Mutating a nanobody against an HTH cro/C1-type domain-containing protein

The target is an HTH cro/C1-type domain-containing protein: MVRNPLTPEQIAAGRRLGARLRELRDDRPLGDVALGAGISPETLRKIETGRMPTPAFATIAALARALGVSLDDLALVLDAEVVRAG

The starting nanobody, numbered sequentially along its chain: EVQLVESGGGLVQPGRSLTLSCAASGFTFSINAMGWYRQAPGKQRELVAAIRNRKTKYADSVKGRFTISRDNAKNSIYLQMNSLRPEDTALYYCALILLGDFDGGEDGLVYWGQGTQVTVSS

The predicted pose of the binder on its target:
């Protein structure tokens, strides 16, 4: 293997990031945001669903710009507390 | 650094009203969902109200009595609590909701304030 398998922590962080990006996209069409970020709709779908948990930094930066948020806003997911659904 | 500072709690008689306030800093306020949770002694913390853009959500137990609002210019949210009952007695927490369930039962990602006590008693 050219690179090591992802750790559970890396996978979980990717799922948080993807879910957060989906939340920030809100009711905007996925294709429009993907176009604005210079990626395919399939790539954005994989990122949002956690199927691509470690996107390249350039991709994350482009998504932040397309969504009108800062990288610091996206990083908040790393330290947030998980609240179980009731 | 995320900071959430609640105020406005106190001791009130049943049937009266209170307004809670939360001043937020350390993040871009306008893009985030915000809310109020509460925790009564011996119980789990529960969502009371949440607001994202123009959408609001309320716990069934407070619908019609409580109103959440936000003021982006002041980086603040508020909870107007009317017709207070003894079962509303709890520590009330302001919350930044990064991922939260407005339409279903999914886990959330949240930052908390320190809480403000509301006690409804004769």
């Amino acid at each position: 293997m050219v690179r090591n398998p992802l750790t559970p922590e890396q996978i979980a962080a990717g799922r948080r990031l993807g879910a957060r990006l989906r939340e920030l996209r809100d009711d905007r069409p996925l294709g429009d945001v993907a176009l604005g970020a210079g990626i395919s709709p399939e790539t954005l779908r994989k990122i949002e669903t956690g199927r691509m948990p470690t996107p390249a930094f350039a991709t994350i930066a482009a998504l932040a710009r397309a969504l009108g948020v800062s990288l610091d806003d996206l990083a908040l997911v790393l330290d947030a507390e998980v609240v179980r659904a009731g | 650094e995320v900071q959430l500072v609640e105020s406005g709690g106190g001791l009130v008689q049943p049937g009266r009203s209170l307004t809670l306030s939360c001043a937020a800093s350390g993040f871009t306020f306008s893009i985030n969902a915000m809310g109020w949770y509460r925790q009564a002694p011996g119980k789990q913390r529960e969502l009371v109200a949440a607001i994202r853009n123009r959408k609001t959500k309320y716990a069934d137990s407070v619908k019609g009595r409580f109103t959440i609002s936000r003021d982006n210019a002041k980086n603040s949210i508020y909870l107007q609590m009317n017709s207070l009952r003894p079962e509303d007695t709890a520590l009330y927490y302001c919350a930044l909701i990064l991922l939260g369930d407005f339409d279903g039962g999914e886990d959330g990602l949240v930052y908390w304030g320190q809480g403000t006590q509301v006690t409804v008693s004769s």

All structures and effects on binding described here are computed predictions, not measurements.

What happens when the binder's leucine 98 goes to glutamate and aspartate 107 to asparagine? Both lie in CDR3, Leu98 against the target's Arg20, Leu76 and Val77, and Asp107 against its Val82, Arg84 and Ala85. The step is predicted to be strongly deleterious. No reliable complex emerges, perhaps because a charge now faces a hydrophobic patch, though either mutation could be responsible.

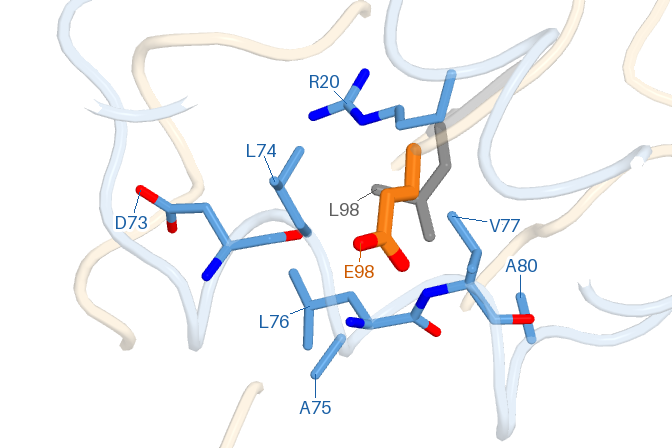
Leucine 98 to glutamate, overlaid on the parent's pose, with the old side chain gray, the new one orange and target residues including Arg20, Leu76 and Val77 blue. Only one of the repeated predictions is pictured each time, with dashes for its possible hydrogen bonds; the text counts only contacts that most of the models share.

How does CDR3 respond to glutamate 106 to isoleucine, glycine 108 to phenylalanine and leucine 109 to tryptophan? Glu106 grazes target Ala85, Gly108 pairs backbones with target Val83, and Leu109 nestles among target Arg16, Val77, Ala80 and Val82. Predicted affinity decreases. The backbone pairing survives, but Trp109 loses Val77 and binder Arg52 loses its salt bridge to target Asp26. The indole may fit leucine's site poorly.

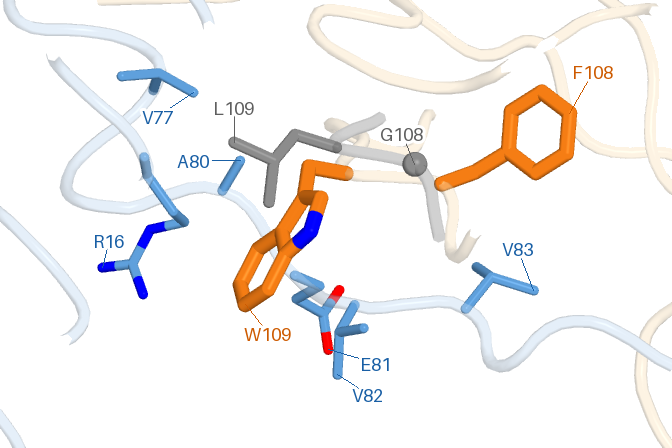
Leucine 109 to tryptophan and glycine 108 to phenylalanine, with target Arg16, Val77 and Ala80 through Val83.

What about arginine 52 to tyrosine with glycine 108 to aspartate? Arg52, in CDR2, forms salt bridges with target Glu23 and Asp26, while Gly108 bonds to the target strand at Val83. This pair is computed to be unfavorable. Asp108 keeps the backbone bond, but Tyr52 only brushes Glu23. Removing a positive charge beside acidic residues is a likely cost.

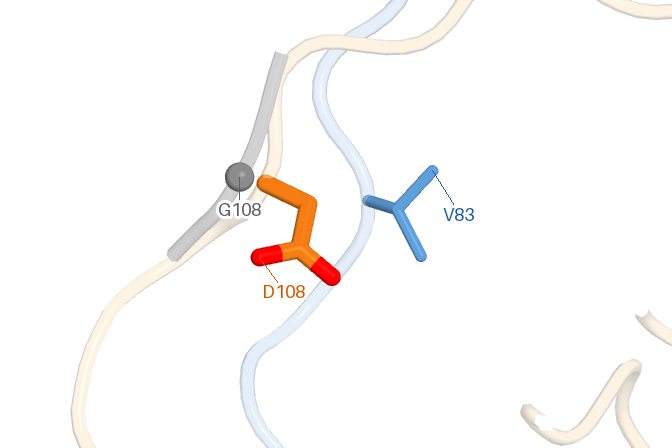
Glycine 108 to aspartate, beside target Val83.

What follows from leucine 98 to tyrosine and tyrosine 111 to glutamate? Both original CDR3 residues rest on target Leu76, and Tyr111 also hydrogen-bonds to its backbone and touches target Asp79 and Ala80. Predicted affinity decreases sharply, and the binder cannot be placed with confidence. Tyr98 may crowd the helix, while Glu111 would trade an aromatic surface for a negative charge near Asp79.

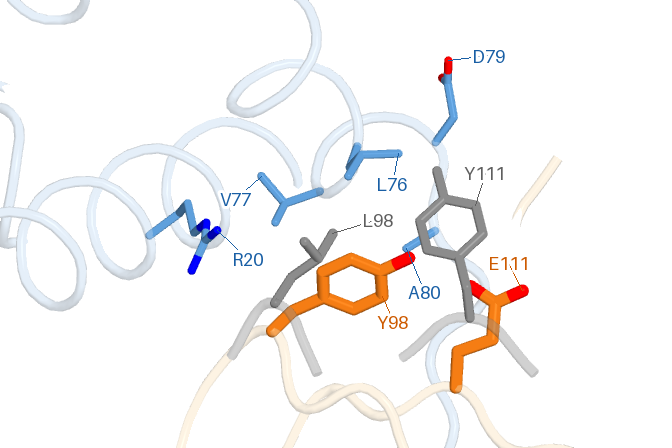
Leucine 98 to tyrosine and tyrosine 111 to glutamate, with target Arg20, Leu76, Val77, Asp79 and Ala80.

How do isoleucine 31 to aspartate, asparagine 32 to tyrosine and asparagine 53 to tyrosine fare? In CDR1, Ile31 lies against target Val69 and Asp73, and Asn32 hydrogen-bonds to target Arg20. Asn53, in CDR2, skims target Asp26. The combination is computed to be highly unfavorable. With no dependable pose to inspect, repulsion between Asp31 and Asp73 is only one possible explanation.

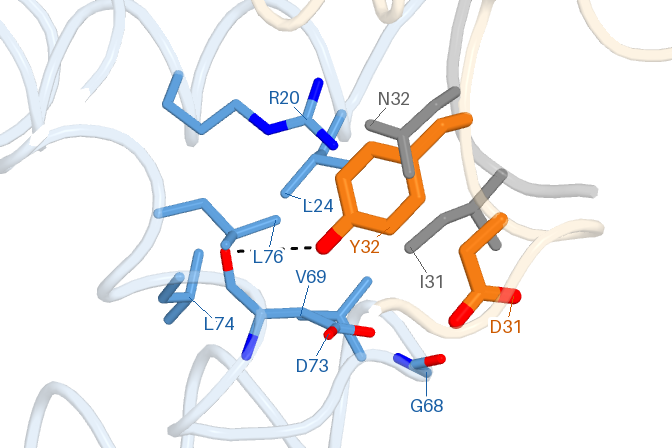
Asparagine 32 to tyrosine and isoleucine 31 to aspartate, near target Arg20, Val69 and Asp73.

What if glycine 105 goes to isoleucine and leucine 109 to threonine? Gly105, in CDR3, just reaches target Ala85, whereas Leu109 sits between the target's helices and strand. The step is predicted to be strongly deleterious. Ile105 finds no lasting partner, and Thr109 retains target Ala80 while losing Arg16, Val77 and Val82. Threonine is probably too short and polar to fill this site.

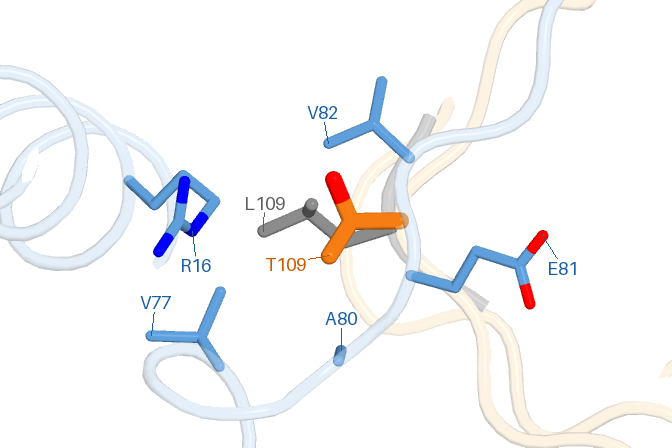
Leucine 109 to threonine, among target Arg16, Val77, Ala80 and Val82.

And asparagine 32 to glutamine with leucine 109 to glutamine? Asn32 bonds to target Arg20, and Leu109 covers the largely nonpolar patch around target Val77 and Val82. Predicted affinity decreases greatly. The binding geometry becomes uncertain, but a longer amide could misalign the bond to Arg20, and a polar group would be a poor match for the valines.

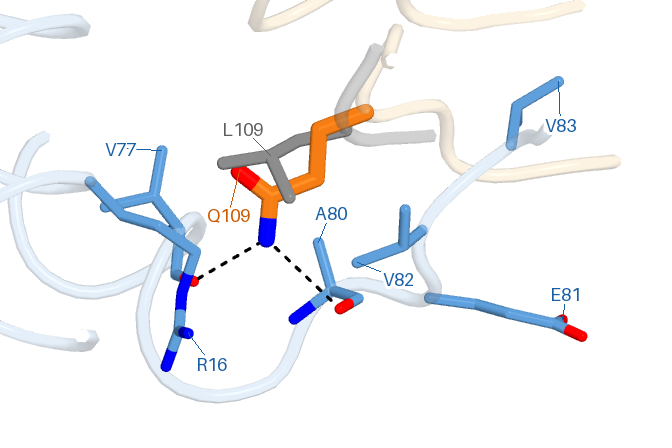
Leucine 109 to glutamine, with target Arg16, Val77 and Ala80 through Val83.

What comes of asparagine 32 to glycine, glycine 100 to alanine and leucine 109 to valine? Asn32 and Leu109 hold the contacts just described, and Gly100, in CDR3, has no stable partner. These mutations are computed to be very unfavorable and yield no trustworthy complex. Glycine cannot supply the side-chain bond, and valine, though hydrophobic, may lack leucine's reach.

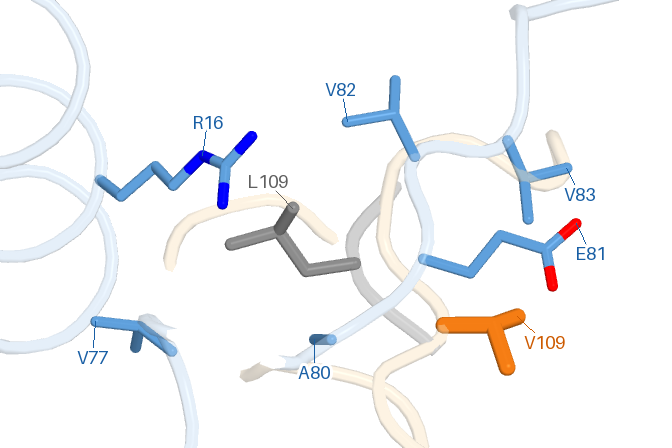
Leucine 109 to valine, overlaid on the parent's pose near target Arg16, Val77, Ala80 and Val82.

What is the effect of threonine 28 to phenylalanine, leucine 99 to phenylalanine and glycine 105 to leucine? Thr28, in CDR1, hydrogen-bonds to target Asp73. In CDR3, Leu99 touches target Ala19 and Gly105 grazes target Ala85. The step is predicted to be neutral, so the starting design remains the parent. Phe28 gives up the bonds to Asp73, Leu105 stays marginal, and Phe99 spreads across target Arg16, Ala19, Arg20 and Glu23. A gain and a loss may be cancelling.

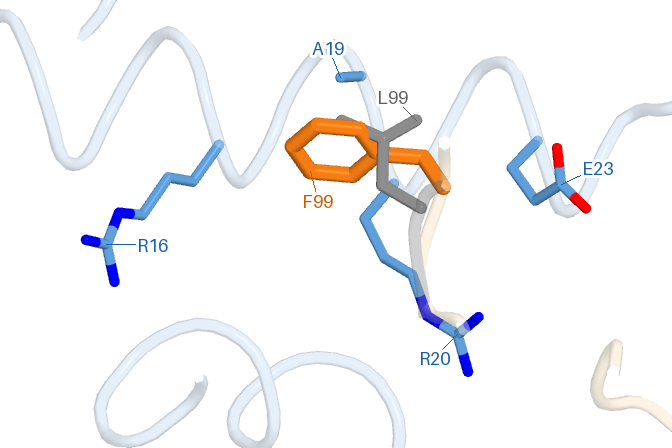
Leucine 99 to phenylalanine, with target Arg16, Ala19, Arg20 and Glu23.

How does the binder take asparagine 32 to arginine, glycine 108 to glutamine and tyrosine 111 to phenylalanine? The original residues hydrogen-bond to target Arg20, Val83 and Leu76, respectively. Predicted affinity decreases steeply, with no well-defined complex. Plausibly Arg32 repels Arg20, or Phe111 misses the hydroxyl that bonds to the Leu76 backbone, but the effects cannot be separated.

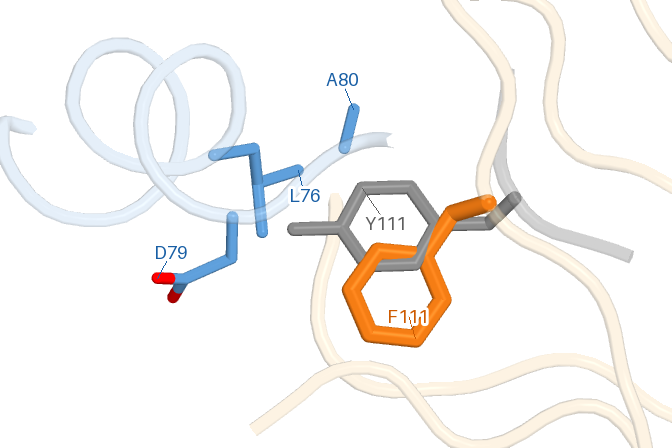
Tyrosine 111 to phenylalanine, beside target Leu76, Asp79 and Ala80.

What do asparagine 53 to lysine and glycine 108 to valine do? Asn53 lightly touches target Asp26, and Gly108 pairs with the backbone of target Val83. The step is predicted to be beneficial, and both mutations enter the new parent. Val108 keeps the pairing. Lys53 makes no steady contact, while binder Arg54 takes over the Asp26 salt bridge from Arg52. Valine's preference for strands may steady the pairing, and extra positive charge may suit the acidic surface near CDR2.

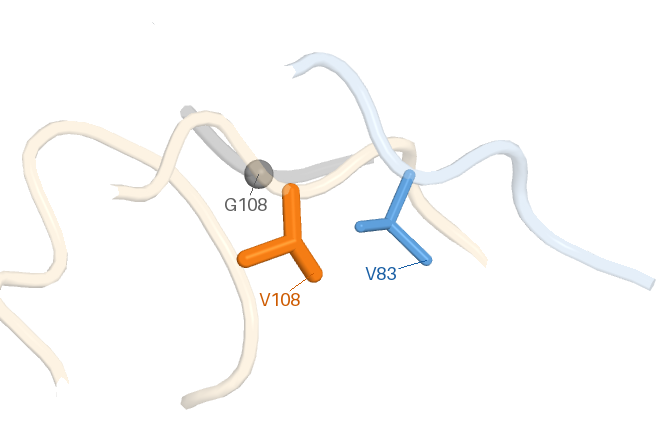
Glycine 108 to valine, beside target Val83.

How does this parent respond to threonine 28 to serine, glycine 105 to leucine and tyrosine 111 to aspartate? Thr28 bonds to target Asp73, Gly105 skims target Ala85, and Tyr111 lies across target Leu76, Asp79 and Ala80. The result is computed to be strongly unfavorable. Ser28 preserves its bonds, but neither Leu105 nor Asp111 stays in contact. Since Leu105 also appears in the neutral step, losing the tyrosine is the likeliest cause.

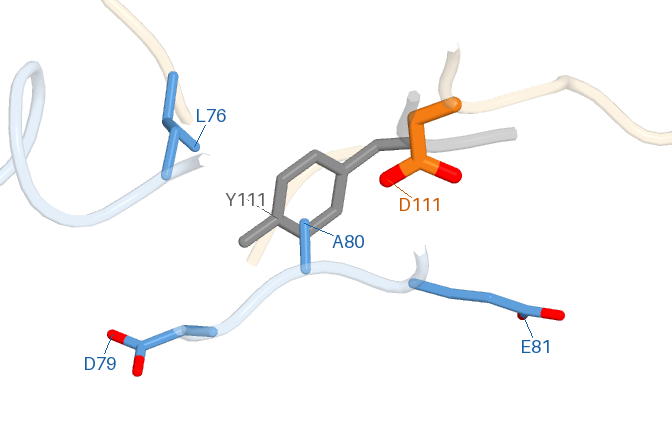
Tyrosine 111 to aspartate, with target Leu76, Asp79, Ala80 and Glu81.

What about glycine 100 to leucine, glycine 105 to serine and glutamate 106 to aspartate? Gly100 has no regular partner, Gly105 brushes target Ala85, and Glu106 brushes target Val83 and Ala85. Predicted affinity increases, and this variant becomes the parent. The new residues make only glancing contacts, Leu100 with target Glu23 and the others with Ala85. Elsewhere, the Leu99 backbone gains a hydrogen bond to Glu23, Val108 settles against Val83, and Arg52 reclaims target Asp26 from Arg54. Binder Thr28 and Leu98 lose backbone bonds to the target. The mutations may act indirectly, by reshaping CDR3.

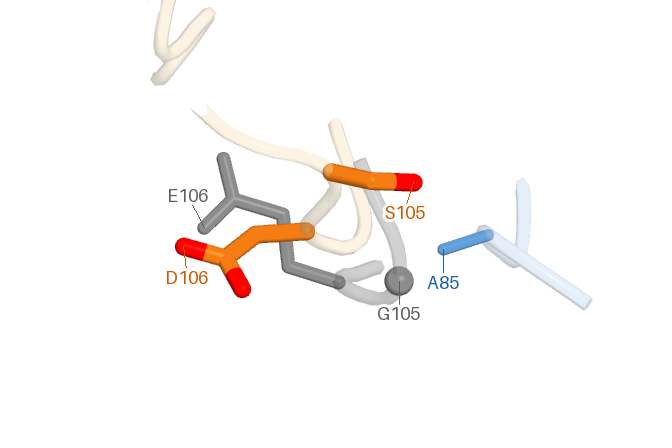
Glutamate 106 to aspartate and glycine 105 to serine, near target Ala85.

What happens with arginine 52 to lysine, arginine 54 to threonine and aspartate 101 to glutamate? Arg52 pairs with target Asp26, while Arg54 in CDR2 and Asp101 in CDR3 have no persistent contacts. The step is predicted to be severely deleterious. Lys52 turns to target Glu23, Leu99 loses its bond to Glu23 and its contact with target Arg20, and Asp107 no longer rests on target Arg84. Both the rearrangement and the reduced positive charge may contribute.

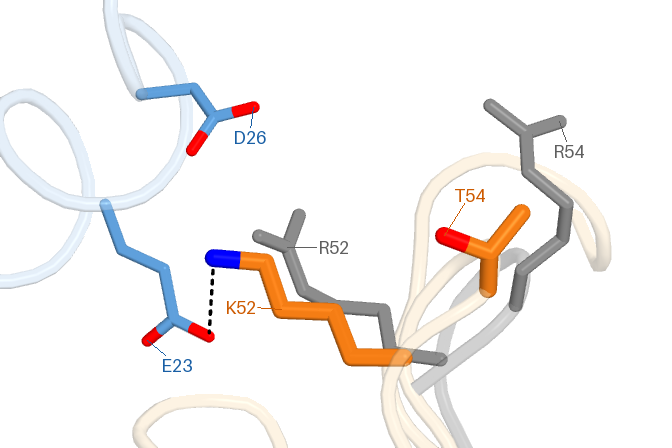
Arginine 52 to lysine and arginine 54 to threonine, with target Glu23 and Asp26.

What if arginine 52 to lysine comes with aspartate 103 to glycine and glycine 104 to aspartate, in CDR3? Of these residues only Arg52 steadily engages the target, at Asp26. This is computed to be unfavorable. Lys52 again bridges to target Glu23, Leu99 loses its backbone bond there, and Asp107 loses contacts with target Arg84 and Ala85. Lysine may not reproduce arginine's reach, or the loop may shift.

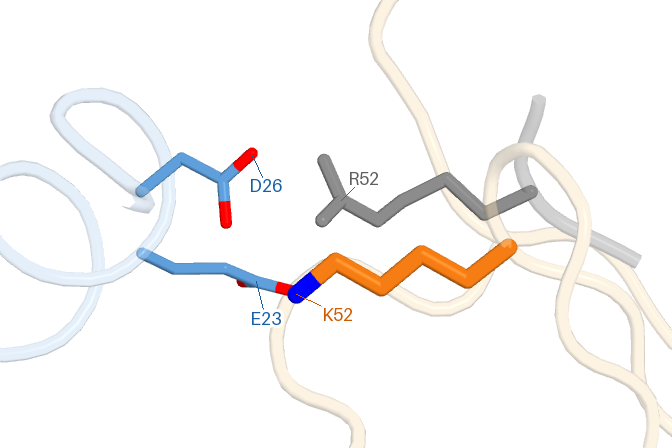
Arginine 52 to lysine, near target Glu23 and Asp26.

How do aspartate 101 to glutamate and glycine 104 to aspartate fare on their own? Neither original residue holds a steady target contact. Predicted affinity decreases sharply. The replacements also lack partners, so direct contacts do not explain the result. Leu99 loses its bond to target Glu23 even with Arg52 intact, and framework Trp112 leaves target Val83, which suggests a change in loop shape.

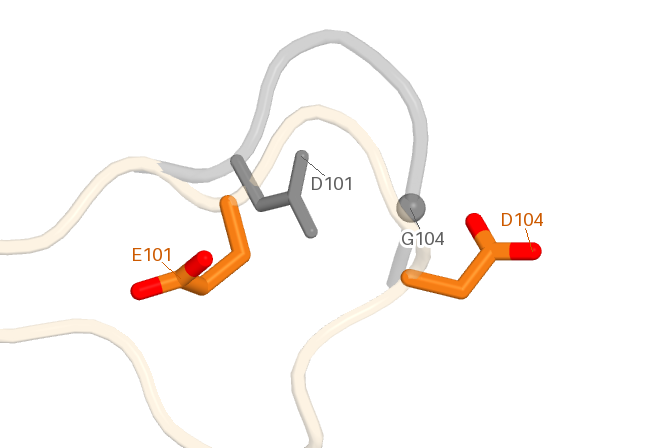
Aspartate 101 to glutamate and glycine 104 to aspartate, with no target residue near enough to draw.

What results from arginine 52 to lysine, aspartate 101 to glutamate and aspartate 103 to glycine? Arg52 bridges to target Asp26, and neither aspartate has a stable partner. The step is predicted to be deleterious. Lys52 switches to target Glu23, while Leu99, Asp107 and Val108 lose contacts with target Glu23, Ala85 and Val83, respectively. Glu101 and Gly103 remain unengaged, so an altered CDR3 shape is again plausible, though no mutation is isolated.

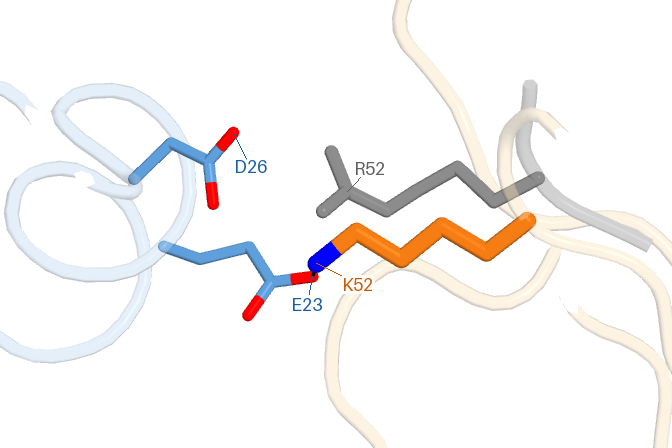
Arginine 52 to lysine, shown with target Glu23 and Asp26.

Which design is best overall? It carries asparagine 53 to lysine, glycine 100 to leucine, glycine 105 to serine, glutamate 106 to aspartate and glycine 108 to valine. Its interface is confidently modelled, and it is computed to be far more favorable than the start.

Its sequence is: EVQLVESGGGLVQPGRSLTLSCAASGFTFSINAMGWYRQAPGKQRELVAAIRKRKTKYADSVKGRFTISRDNAKNSIYLQMNSLRPEDTALYYCALILLLDFDGSDDVLVYWGQGTQVTVSS

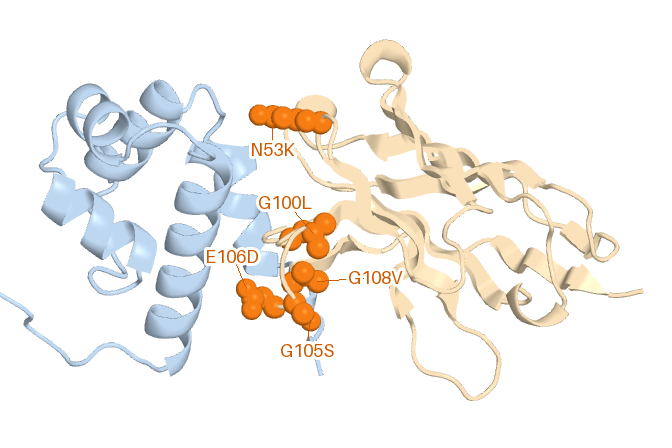
The whole final complex, with the target pale blue, the binder pale orange and side chains that differ from the start as orange spheres.

What does this target want from a binder? The predictions favor a hydrophobic CDR3 face against the target's helices: Leu98 on Leu76 and Val77, Leu109 among Arg16, Val77 and the strand's Val82, and Tyr111 covering Leu76, Asp79 and Ala80 while bonding to the Leu76 backbone. Alongside, binder Val108 and Val110 pair backbones with target Val83 and Glu81, flanked by Trp112 and by an acidic Asp107 that meets target Arg84.

Around this core, they favor a small hydroxyl side chain at binder position 28 for target Asp73, nonpolar Ile31 for target Val69, and the short amide of Asn32 for target Arg20. Positive charge appears to suit CDR2, where Arg52 and Lys53 both reach target Asp26 in the final model. The favored CDR3 shape lets Leu99 lie on target Ala19 and Arg20 and bond through its backbone to Glu23.

Because every step combines mutations, warnings about single positions are inferences. The predictions disfavor variants with acidic residues at binder positions 31, 98 or 111, with larger, smaller or polar replacements for Leu109, or with substitutions at Asn32 or Arg52. Even positions 101 and 104, which make no steady target contact, are predicted to be costly when changed together to glutamate and aspartate.